Mutations in a minibinder against a Sharpea sigma factor

A single arginine stands out among the acidic and nonpolar side chains of the site considered here, on a sigma-70 family RNA polymerase sigma factor from Sharpea. The binder has 66 residues and lays its first helix along this largely helical surface. All structures are modeled, and every statement about binding is a prediction drawn from them, not a measurement.

Target sequence: MTIEDTRNYLNNYKALLDKIEYLEAKADGLKSPSFQAIRGYSTRNINDIMDDIGELVRKMEEIEDFIELLDNPSELLAIRYRYIDGMKLEDIAENMSYSVRSVAYFLSKGVKHLTDIANAEGLSLPCGTRARRK

Starting binder: NMYIQLLKSLRKRFKRLSKIYKKMMKIMEKFGFSSSKEYKEAEKKYKKYKKIFIRLTRILIILQNL

Backbone model:
């Protein structure tokens, strides 16, 4: 596992959340399955969409559980703000009352520590693109 | 206080998870799937995450009043 692999894994959280929100909106908008078939839209039933959402949530939970292995609270909070909440460094710095340089330091250390943990425990970090629609 | 900020971030996580499962339940109810295995699993997860969210909310209220 490289530091870049860890960053790529953490970066998938937002994409997973965006996909869940898309699928929920799609499912919530279904009024007539025959209308979808007539228009050439997907014929996937509501159960397939709910299964897809459940799998995406599982992948999101895996990323959050991984982040929670961090022992340092400054690293953990910075990582959560950056990768879970999608905040810019300047906004993270303001919220944590740190300089941007200090935030960048804690992010770098957090990613390195998570990489070390993954390697020590033999974890295989899946690529976030493995969350698939059926 | 950094621990308060961490608790707020964790509370946000469990609010998000509970909302996802609540929405799944509401959609399945709309289509008449309230007795399905998928619905019962979603309900179990919703109740779990909502309980954690409520517990974190109570802790934050106590800490912010000290």
């Amino acid at each position: 596992m490289t530091i870049e692999d860890t960053r790529n894994y953490l970066n998938n959280y937002k994409a997973l959340l965006d996909k869940i929100e898309y699928l929920e909106a799609k499912a919530d908008g279904l009024k007539s399955p025959s209308f979808q078939a007539i228009r050439g839209y997907s014929t996937r039933n509501i159960n397939d969409i709910m299964d897809d959402i459940g799998e995406l949530v599982r992948k999101m939970e895996e990323i959050e559980d991984f982040i929670e292995l961090l022992d340092n609270p400054s690293e953990l909070l910075a990582i959560r703000y950056r990768y879970i909440d999608g905040m810019k460094l300047e906004d993270i710095a303001e919220n944590m009352s740190y300089s941007v340089r200090s935030v960048a330091y804690f992010l770098s250390k957090g990613v390195k520590h998570l990489t070390d943990i993954a390697n020590a425990e033999g974890l295989s970090l899946p690529c976030g693109t493995r969350a698939r629609r059926k | 206080n950094m621990y308060i900020q961490l608790l707020k971030s964790l509370r946000k996580r469990f609010k998000r998870l509970s909302k996802i499962y609540k929405k799944m339940m509401k959609i399945m109810e709309k289509f008449g799937f309230s007795s399905s295995k998928e619905y019962k699993e979603a309900e179990k997860k919703y109740k779990k995450y909502k309980k954690i969210f409520i517990r974190l909310t109570r802790i934050l209220i106590i800490l912010q009043n000290l």

Each mutant is compared with the baseline, the best design up to that point. Residues belong to the binder unless marked as the target's.

1. Met2 to Asn with Glu38 to Phe leaves predicted binding about level. At the start of helix 1, Met2 packs against target Pro73, Ser74, Leu77, Met96 and Tyr98; Asn retains Leu77 and hydrogen bonds to Ser74. In helix 2, Phe38 reaches target Asn47 and Asp51, where Glu had no steady contact. Gains and losses may cancel, and neither mutation is kept.

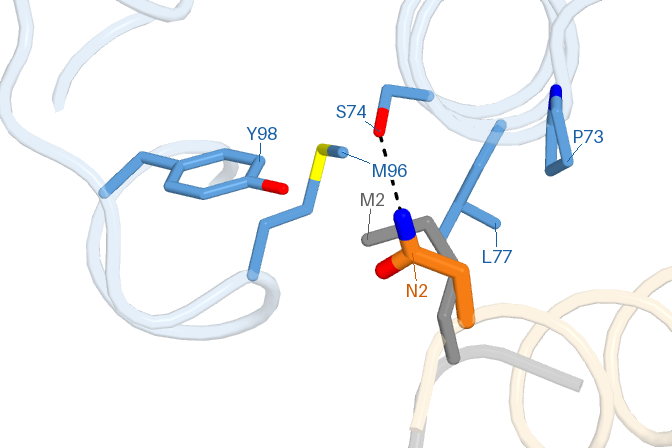
Met2 to Asn near target Pro73, Ser74, Leu77, Met96 and Tyr98, with the old side chain gray, the new one orange and target residues blue. Throughout, dashed lines are the polar contacts of just the one model drawn; the discussion ignores those that don't recur across predictions.

2. With Lys12 to Trp, Met24 to Phe and Ile27 to Tyr introduced, predicted affinity falls sharply. All three lie in helix 1. Trp12 gives up a salt bridge to target Asp85 and only grazes Arg80. Phe24 shifts from target Met50 toward Gly54 and Val57, while Tyr27 trades target Ala27 for Glu24. Three bulky rings may displace the helix, whose first turns also lose contacts.

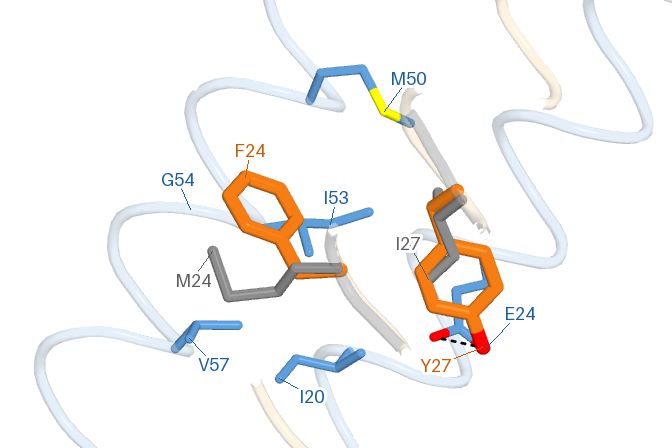
Ile27 to Tyr and Met24 to Phe near target Glu24, Met50, Ile53 and Val57, with the old binder laid onto the new pose.

3. Leu6 to Gln with Phe31 to Arg appears to hurt predicted binding severely. Near opposite ends of helix 1, Leu6 sits against target Pro73, Leu76 and Leu77, and Phe31 against target Leu30 and Ile46. Both nonpolar contacts receive polar replacements, and the mutant cannot be placed reliably on the target, so their separate effects are unclear.

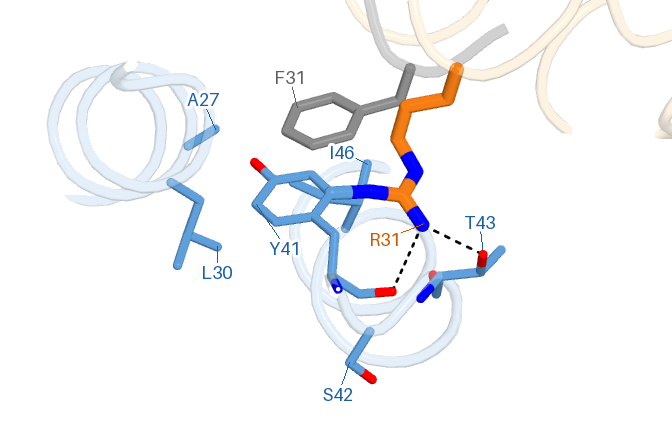
Phe31 to Arg near target Ala27, Leu30 and Ile46.

4. The expectation is that Leu6 to Val with Lys30 to Ile weakens binding. The shorter Val6 keeps target Pro73 and Leu76 but no longer reaches Leu77. Late in helix 1, Ile30 packs against target Lys31 and cannot make the hydrogen bond that Lys gave to the backbone of target Asp28. Either loss could contribute.

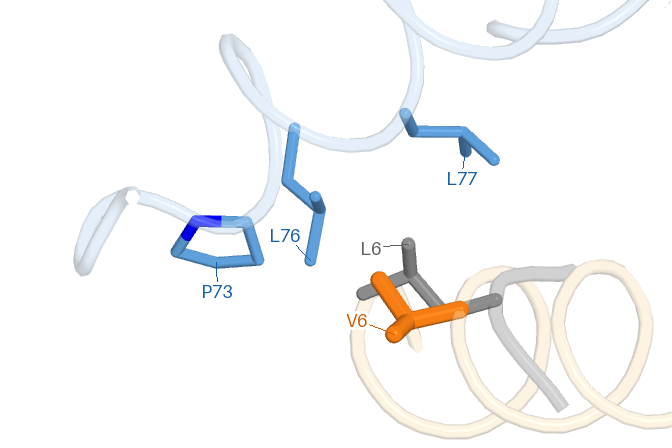
Leu6 to Val beside target Pro73, Leu76 and Leu77.

5. When Ser9 to Ala, Arg13 to His and Tyr49 to Trp enter the baseline, modeled binding holds steady. Ala9 loses its hydrogen bonds to target Arg80, and Trp49, in helix 2, loses one to target Glu61. His13, midway along helix 1, replaces salt bridges to target Glu64, Asp65 and Glu68 with a hydrogen bond to Glu64, and removes a positive charge near target Arg80. These polar links may contribute little overall.

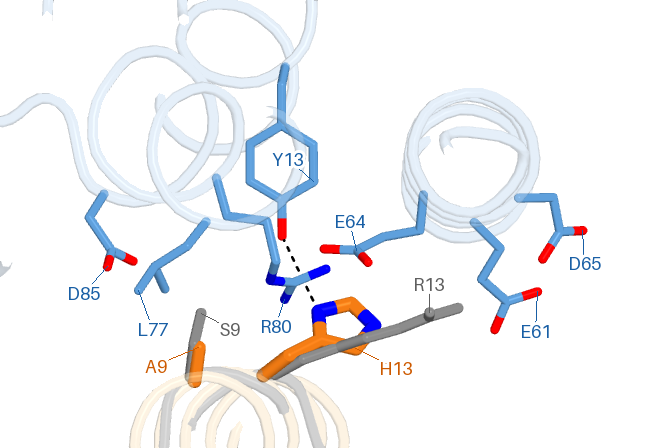
Arg13 to His and Ser9 to Ala near target Glu64, Asp65, Leu77 and Arg80.

6. Versus the baseline, the mutant with Arg16 to Glu, Tyr21 to Lys and Ile27 to Tyr is predicted to bind far worse. The original helix 1 residues hydrogen bond to target Tyr13, cover target Val57, and pack on target Ala27 and Met50, respectively. No dependable pose emerges. Reversing one charge and placing another beside a nonpolar patch could each be costly, and Tyr27 again accompanies a large loss.

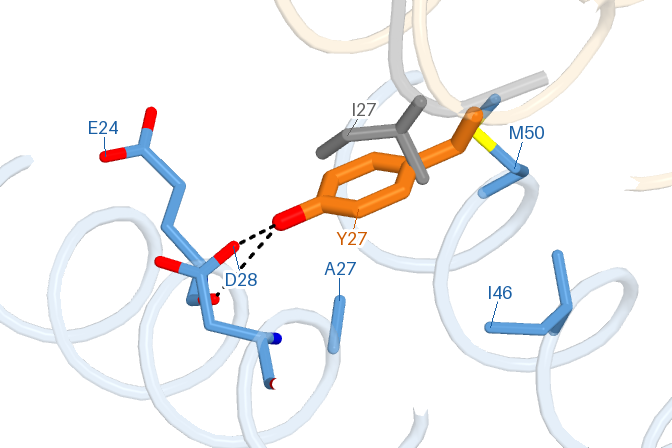
Ile27 to Tyr near target Glu24, Ala27, Asp28 and Met50.

7. For Ile20 to Leu with Phe33 to His, the predicted direction of binding is downward. In helix 1, Leu20 still meets target Ile20 but loses Val57. In the loop between the helices, Phe33 rests on target Ile46 and Asn47, whereas the more polar His finds no lasting partner. Reduced nonpolar packing is the likely cost.

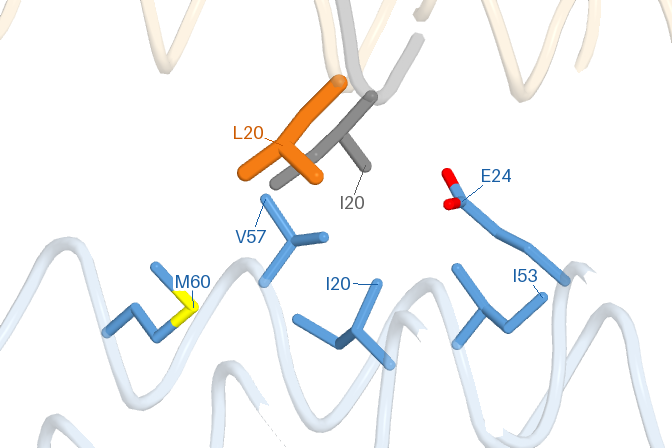
Ile20 to Leu near target Ile20, Ile53 and Val57.

8. With Arg16 to Tyr, Tyr21 to Ser and Lys45 to Gly in place, computed affinity falls. Tyr16 stays against target Leu17 but lacks the hydrogen bond to target Tyr13, and the small Ser21 leaves target Val57. Lys45 only brushes target Glu61, so Gly forfeits little contact, although it may loosen helix 2.

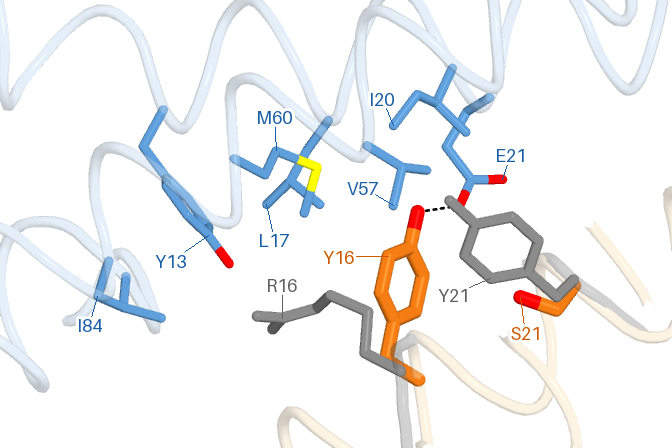
Arg16 to Tyr and Tyr21 to Ser near target Tyr13, Leu17 and Val57.

9. Tyr3 to His, Lys23 to Arg and Ile27 to Phe together seem to hurt modeled binding badly. Along helix 1, His3 leaves target Pro73, Arg23 bridges to target Glu24 instead of Asp28, and Phe27 keeps target Ala27 and Met50. Packing on target Leu17 and Ile20 also disappears. The contacts hardly explain so large a drop, but a ring at position 27 again coincides with one.

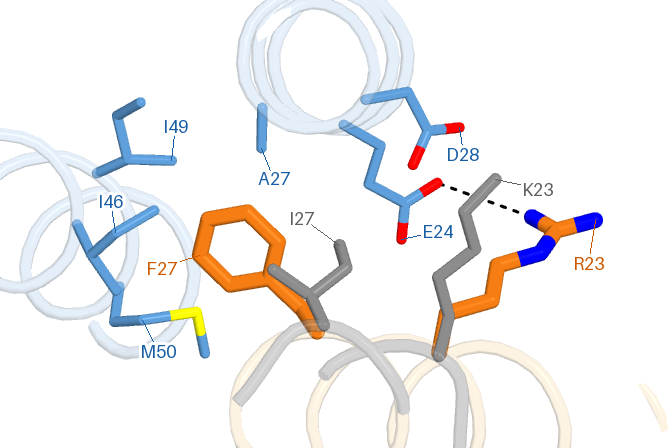
Ile27 to Phe and Lys23 to Arg near target Glu24, Ala27, Asp28 and Met50.

10. Lys19 to Asn with Phe31 to Arg is expected to strengthen binding greatly. Position 19, in helix 1, has no steady target contact before or after. Arg31 leaves target Leu30 and Ile46 to lie against the acidic Asp28. Elsewhere, Tyr21 gains target Met50, and Arg13 and Arg16 gain salt bridges to target Glu61 and Asp85, suggesting that the helix settles differently. Neither mutation is isolated, but the result points to Gln6 as the likelier liability in mutant 3. Both are carried into the new baseline.

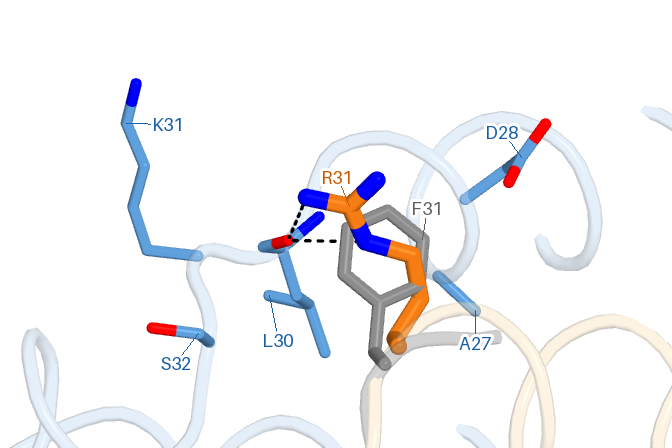
Phe31 to Arg near target Ala27, Asp28 and Leu30, with the old binder laid onto the new pose.

11. When Leu6 to Ile, Arg13 to Phe and Met28 to Leu are introduced, predicted binding improves. Ile6 preserves the contacts with target Pro73, Leu76 and Leu77, and Leu28, late in helix 1, preserves that with target Ile46. Phe13 exchanges salt bridges to target Glu61 and Glu64 for packing against those residues, Tyr13 and Met60. A ring may suit this partly nonpolar surface, though the credit cannot be divided. All three join the baseline.

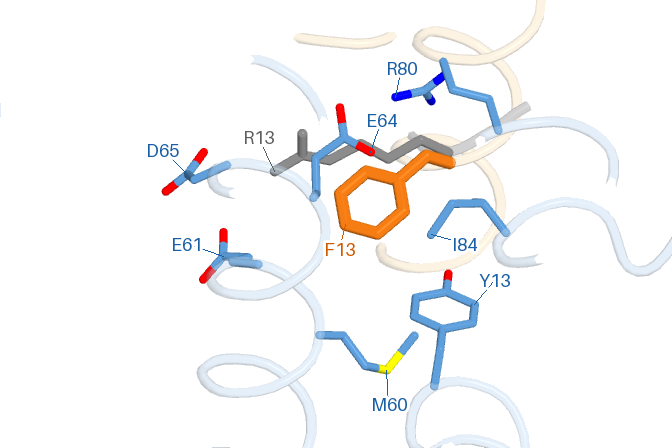
Arg13 to Phe among target Tyr13, Met60, Glu61 and Glu64.

12. Versus this baseline, Arg31 to Leu with Lys37 to Ala is predicted to bind about equally well. Leu31 packs on target Leu30 in place of Arg's packing and backbone hydrogen bond at target Asp28. Ala37, in helix 2, sheds only a glancing contact with target Asn47. Position 31 evidently need not be charged in this background, and the baseline stands.

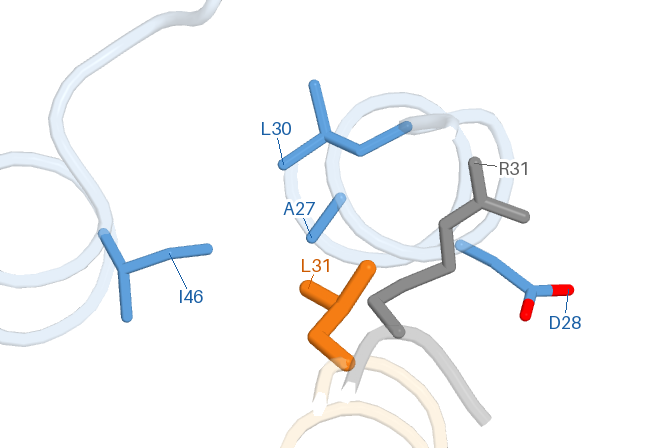
Arg31 to Leu near target Asp28, Leu30 and Ile46.

13. For Leu17 to Asn with Glu38 to Ala, the predicted direction is steeply downward. Leu17, central in helix 1, covers target Val57 and Met60. Glu38 by now packs against target Ile46, Asn47 and Met50 and hydrogen bonds to Asn47. The mutant's placement is uncertain, but an amide on a nonpolar patch and a truncated helix 2 contact are both plausible causes.

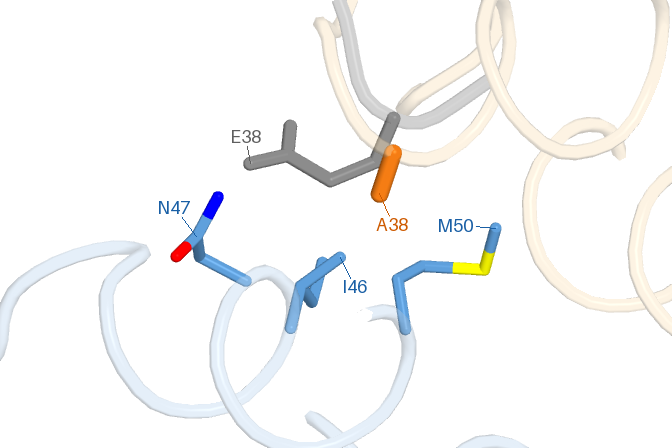
Glu38 to Ala near target Ile46, Asn47 and Met50, with the mutant laid onto the earlier design's pose.

14. With Arg16 to Leu and Met24 to Phe introduced, modeled affinity barely moves. Leu16 keeps target Leu17 but loses hydrogen bonds to target Tyr13 and the Ile84 backbone. Phe24 retains target Ala27, Met50 and Ile53 and swaps Glu24 for Ile49. The ring seems to fit here, so it may not have driven the loss in mutant 2, although the baseline differs.

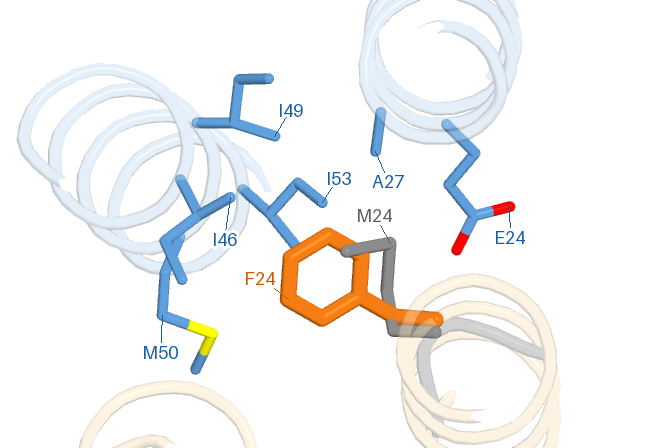
Met24 to Phe among target Ala27, Ile49, Met50 and Ile53.

15. Leu10 to Arg, Lys12 to Arg and Glu38 to Met together appear neutral for predicted binding. In helix 1, Arg10 trades packing on target Glu64 and Arg80 for a salt bridge to Glu68, while bringing like charge near Arg80. Arg12 bridges to target Asp85, which Lys only grazed. Met38 keeps packing on target Ile46 and Asn47 without the hydrogen bond. Repulsion and lost contacts may offset the new bridges.

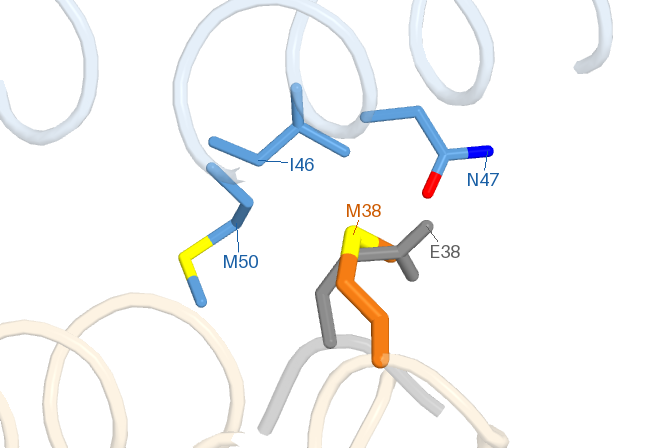
Glu38 to Met near target Ile46, Asn47 and Met50.

16. Leu17 to His with Ile27 to Leu is expected to weaken binding. His17 keeps target Met60 and hydrogen bonds to target Tyr13 but loses Val57, while nearby Phe13 loses target Met60 and Glu61. Leu27 keeps target Ala27 and Asp28, exchanging Glu24 for Met50. As in mutant 13, a polar residue at position 17 may disturb the central packing.

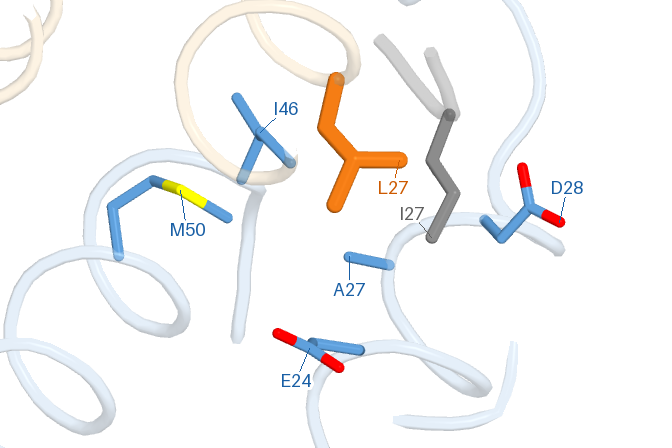
Ile27 to Leu near target Glu24, Ala27, Asp28 and Met50.

17. When Met2 to Ile, Leu10 to Arg and Glu38 to Met enter the baseline, computed binding stays much the same. Ile2 holds target Pro73, Ser74 and Leu77 but falls short of Met96 and Tyr98. Arg10 again pairs with target Glu68 close to Arg80, and Met38 covers target Ile46, Asn47 and Met50. As in mutant 1, the long reach of Met2 seems dispensable.

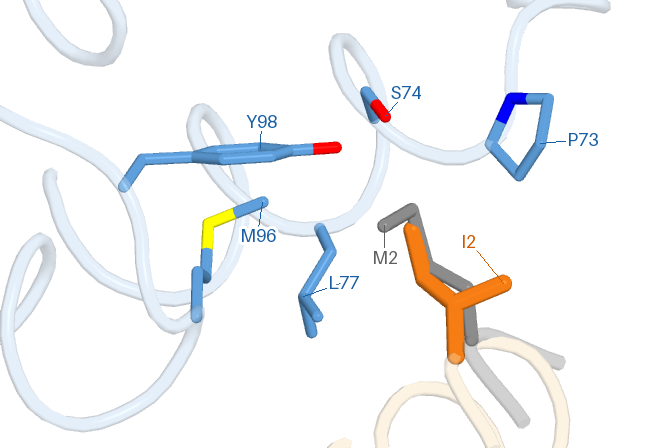
Met2 to Ile near target Pro73, Leu77, Met96 and Tyr98.

18. Versus the baseline, the mutant with Gln5 to Ile, Ile20 to Pro and Phe33 to Trp is predicted to bind much worse. Ile5 cannot supply Gln's hydrogen bond to target Tyr81, and Trp33 enlarges a loop residue that lies against target Leu30, Pro33 and Ile46. No trustworthy pose is found. Pro20 is the leading suspect, since it probably distorts helix 1 where it crosses target Ile20.

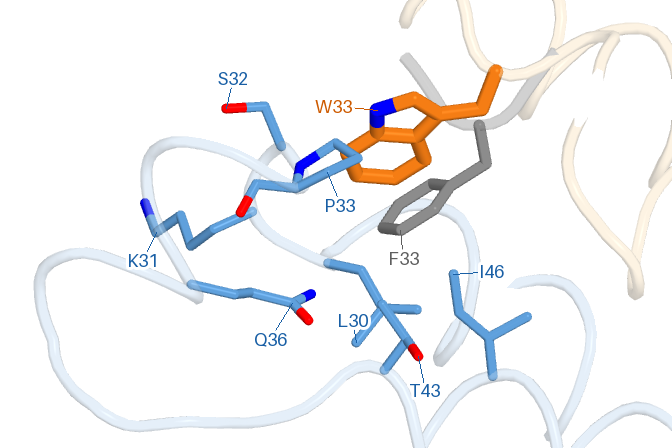
Phe33 to Trp near target Leu30, Pro33 and Ile46, with the mutant laid onto the earlier design's pose.

19. For Leu10 to Ile, Ile20 to Val and Lys23 to Ala, predicted binding moves in no clear direction. Ile10 keeps target Arg80 but loses Glu64, and Val20 still meets target Ile20. Ala23 gives up a salt bridge to target Glu24, which appears to be of little net value.

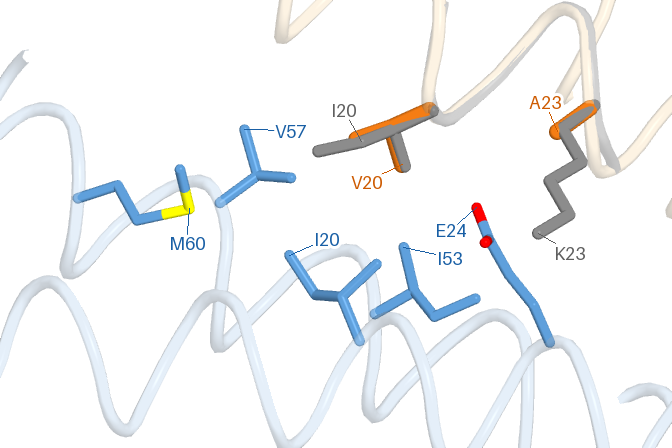
Ile20 to Val and Lys23 to Ala near target Ile20, Glu24 and Val57.

The best design overall is mutant 11, which carries Leu6 to Ile, Arg13 to Phe, Lys19 to Asn, Met28 to Leu and Phe31 to Arg. It is predicted to bind far better than the starting binder, and its interface is modeled with confidence.

Final binder: NMYIQILKSLRKFFKRLSNIYKKMMKILEKRGFSSSKEYKEAEKKYKKYKKIFIRLTRILIILQNL

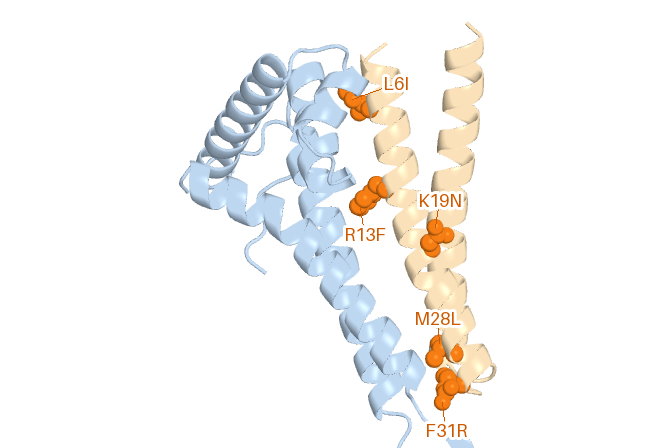
The whole final complex, with the target pale blue, the binder pale orange and side chains that differ from the start as orange spheres.

The predictions favor an unbroken first helix with a well-fitted nonpolar face, although every position is judged from combined mutations. That face has Ile or Leu at position 6 against target Pro73, Leu76 and Leu77, Phe13 against target Tyr13 and Met60, and Leu17 against target Val57 and Met60. It continues with Ile or Val at 20 on target Ile20, Tyr21 and Met or Phe at 24 over target Met50 and Ile53, and Ile27 on target Ala27. Beyond it, Phe33 and a long side chain at 38, Glu or Met, cover the region around target Ile46. Arg31 beside target Asp28, together with Asn19, accompanies the largest predicted gain, though Leu at 31 later serves about as well.

Positions 2, 10 and 23 tolerate varied side chains in the models, and extra salt bridges bring no evident benefit by themselves. The predictions argue against polar residues at 6 and 17, Ser or Lys at 21, aromatic rings at 27, replacing Phe33 with His or Trp, and proline within the first helix.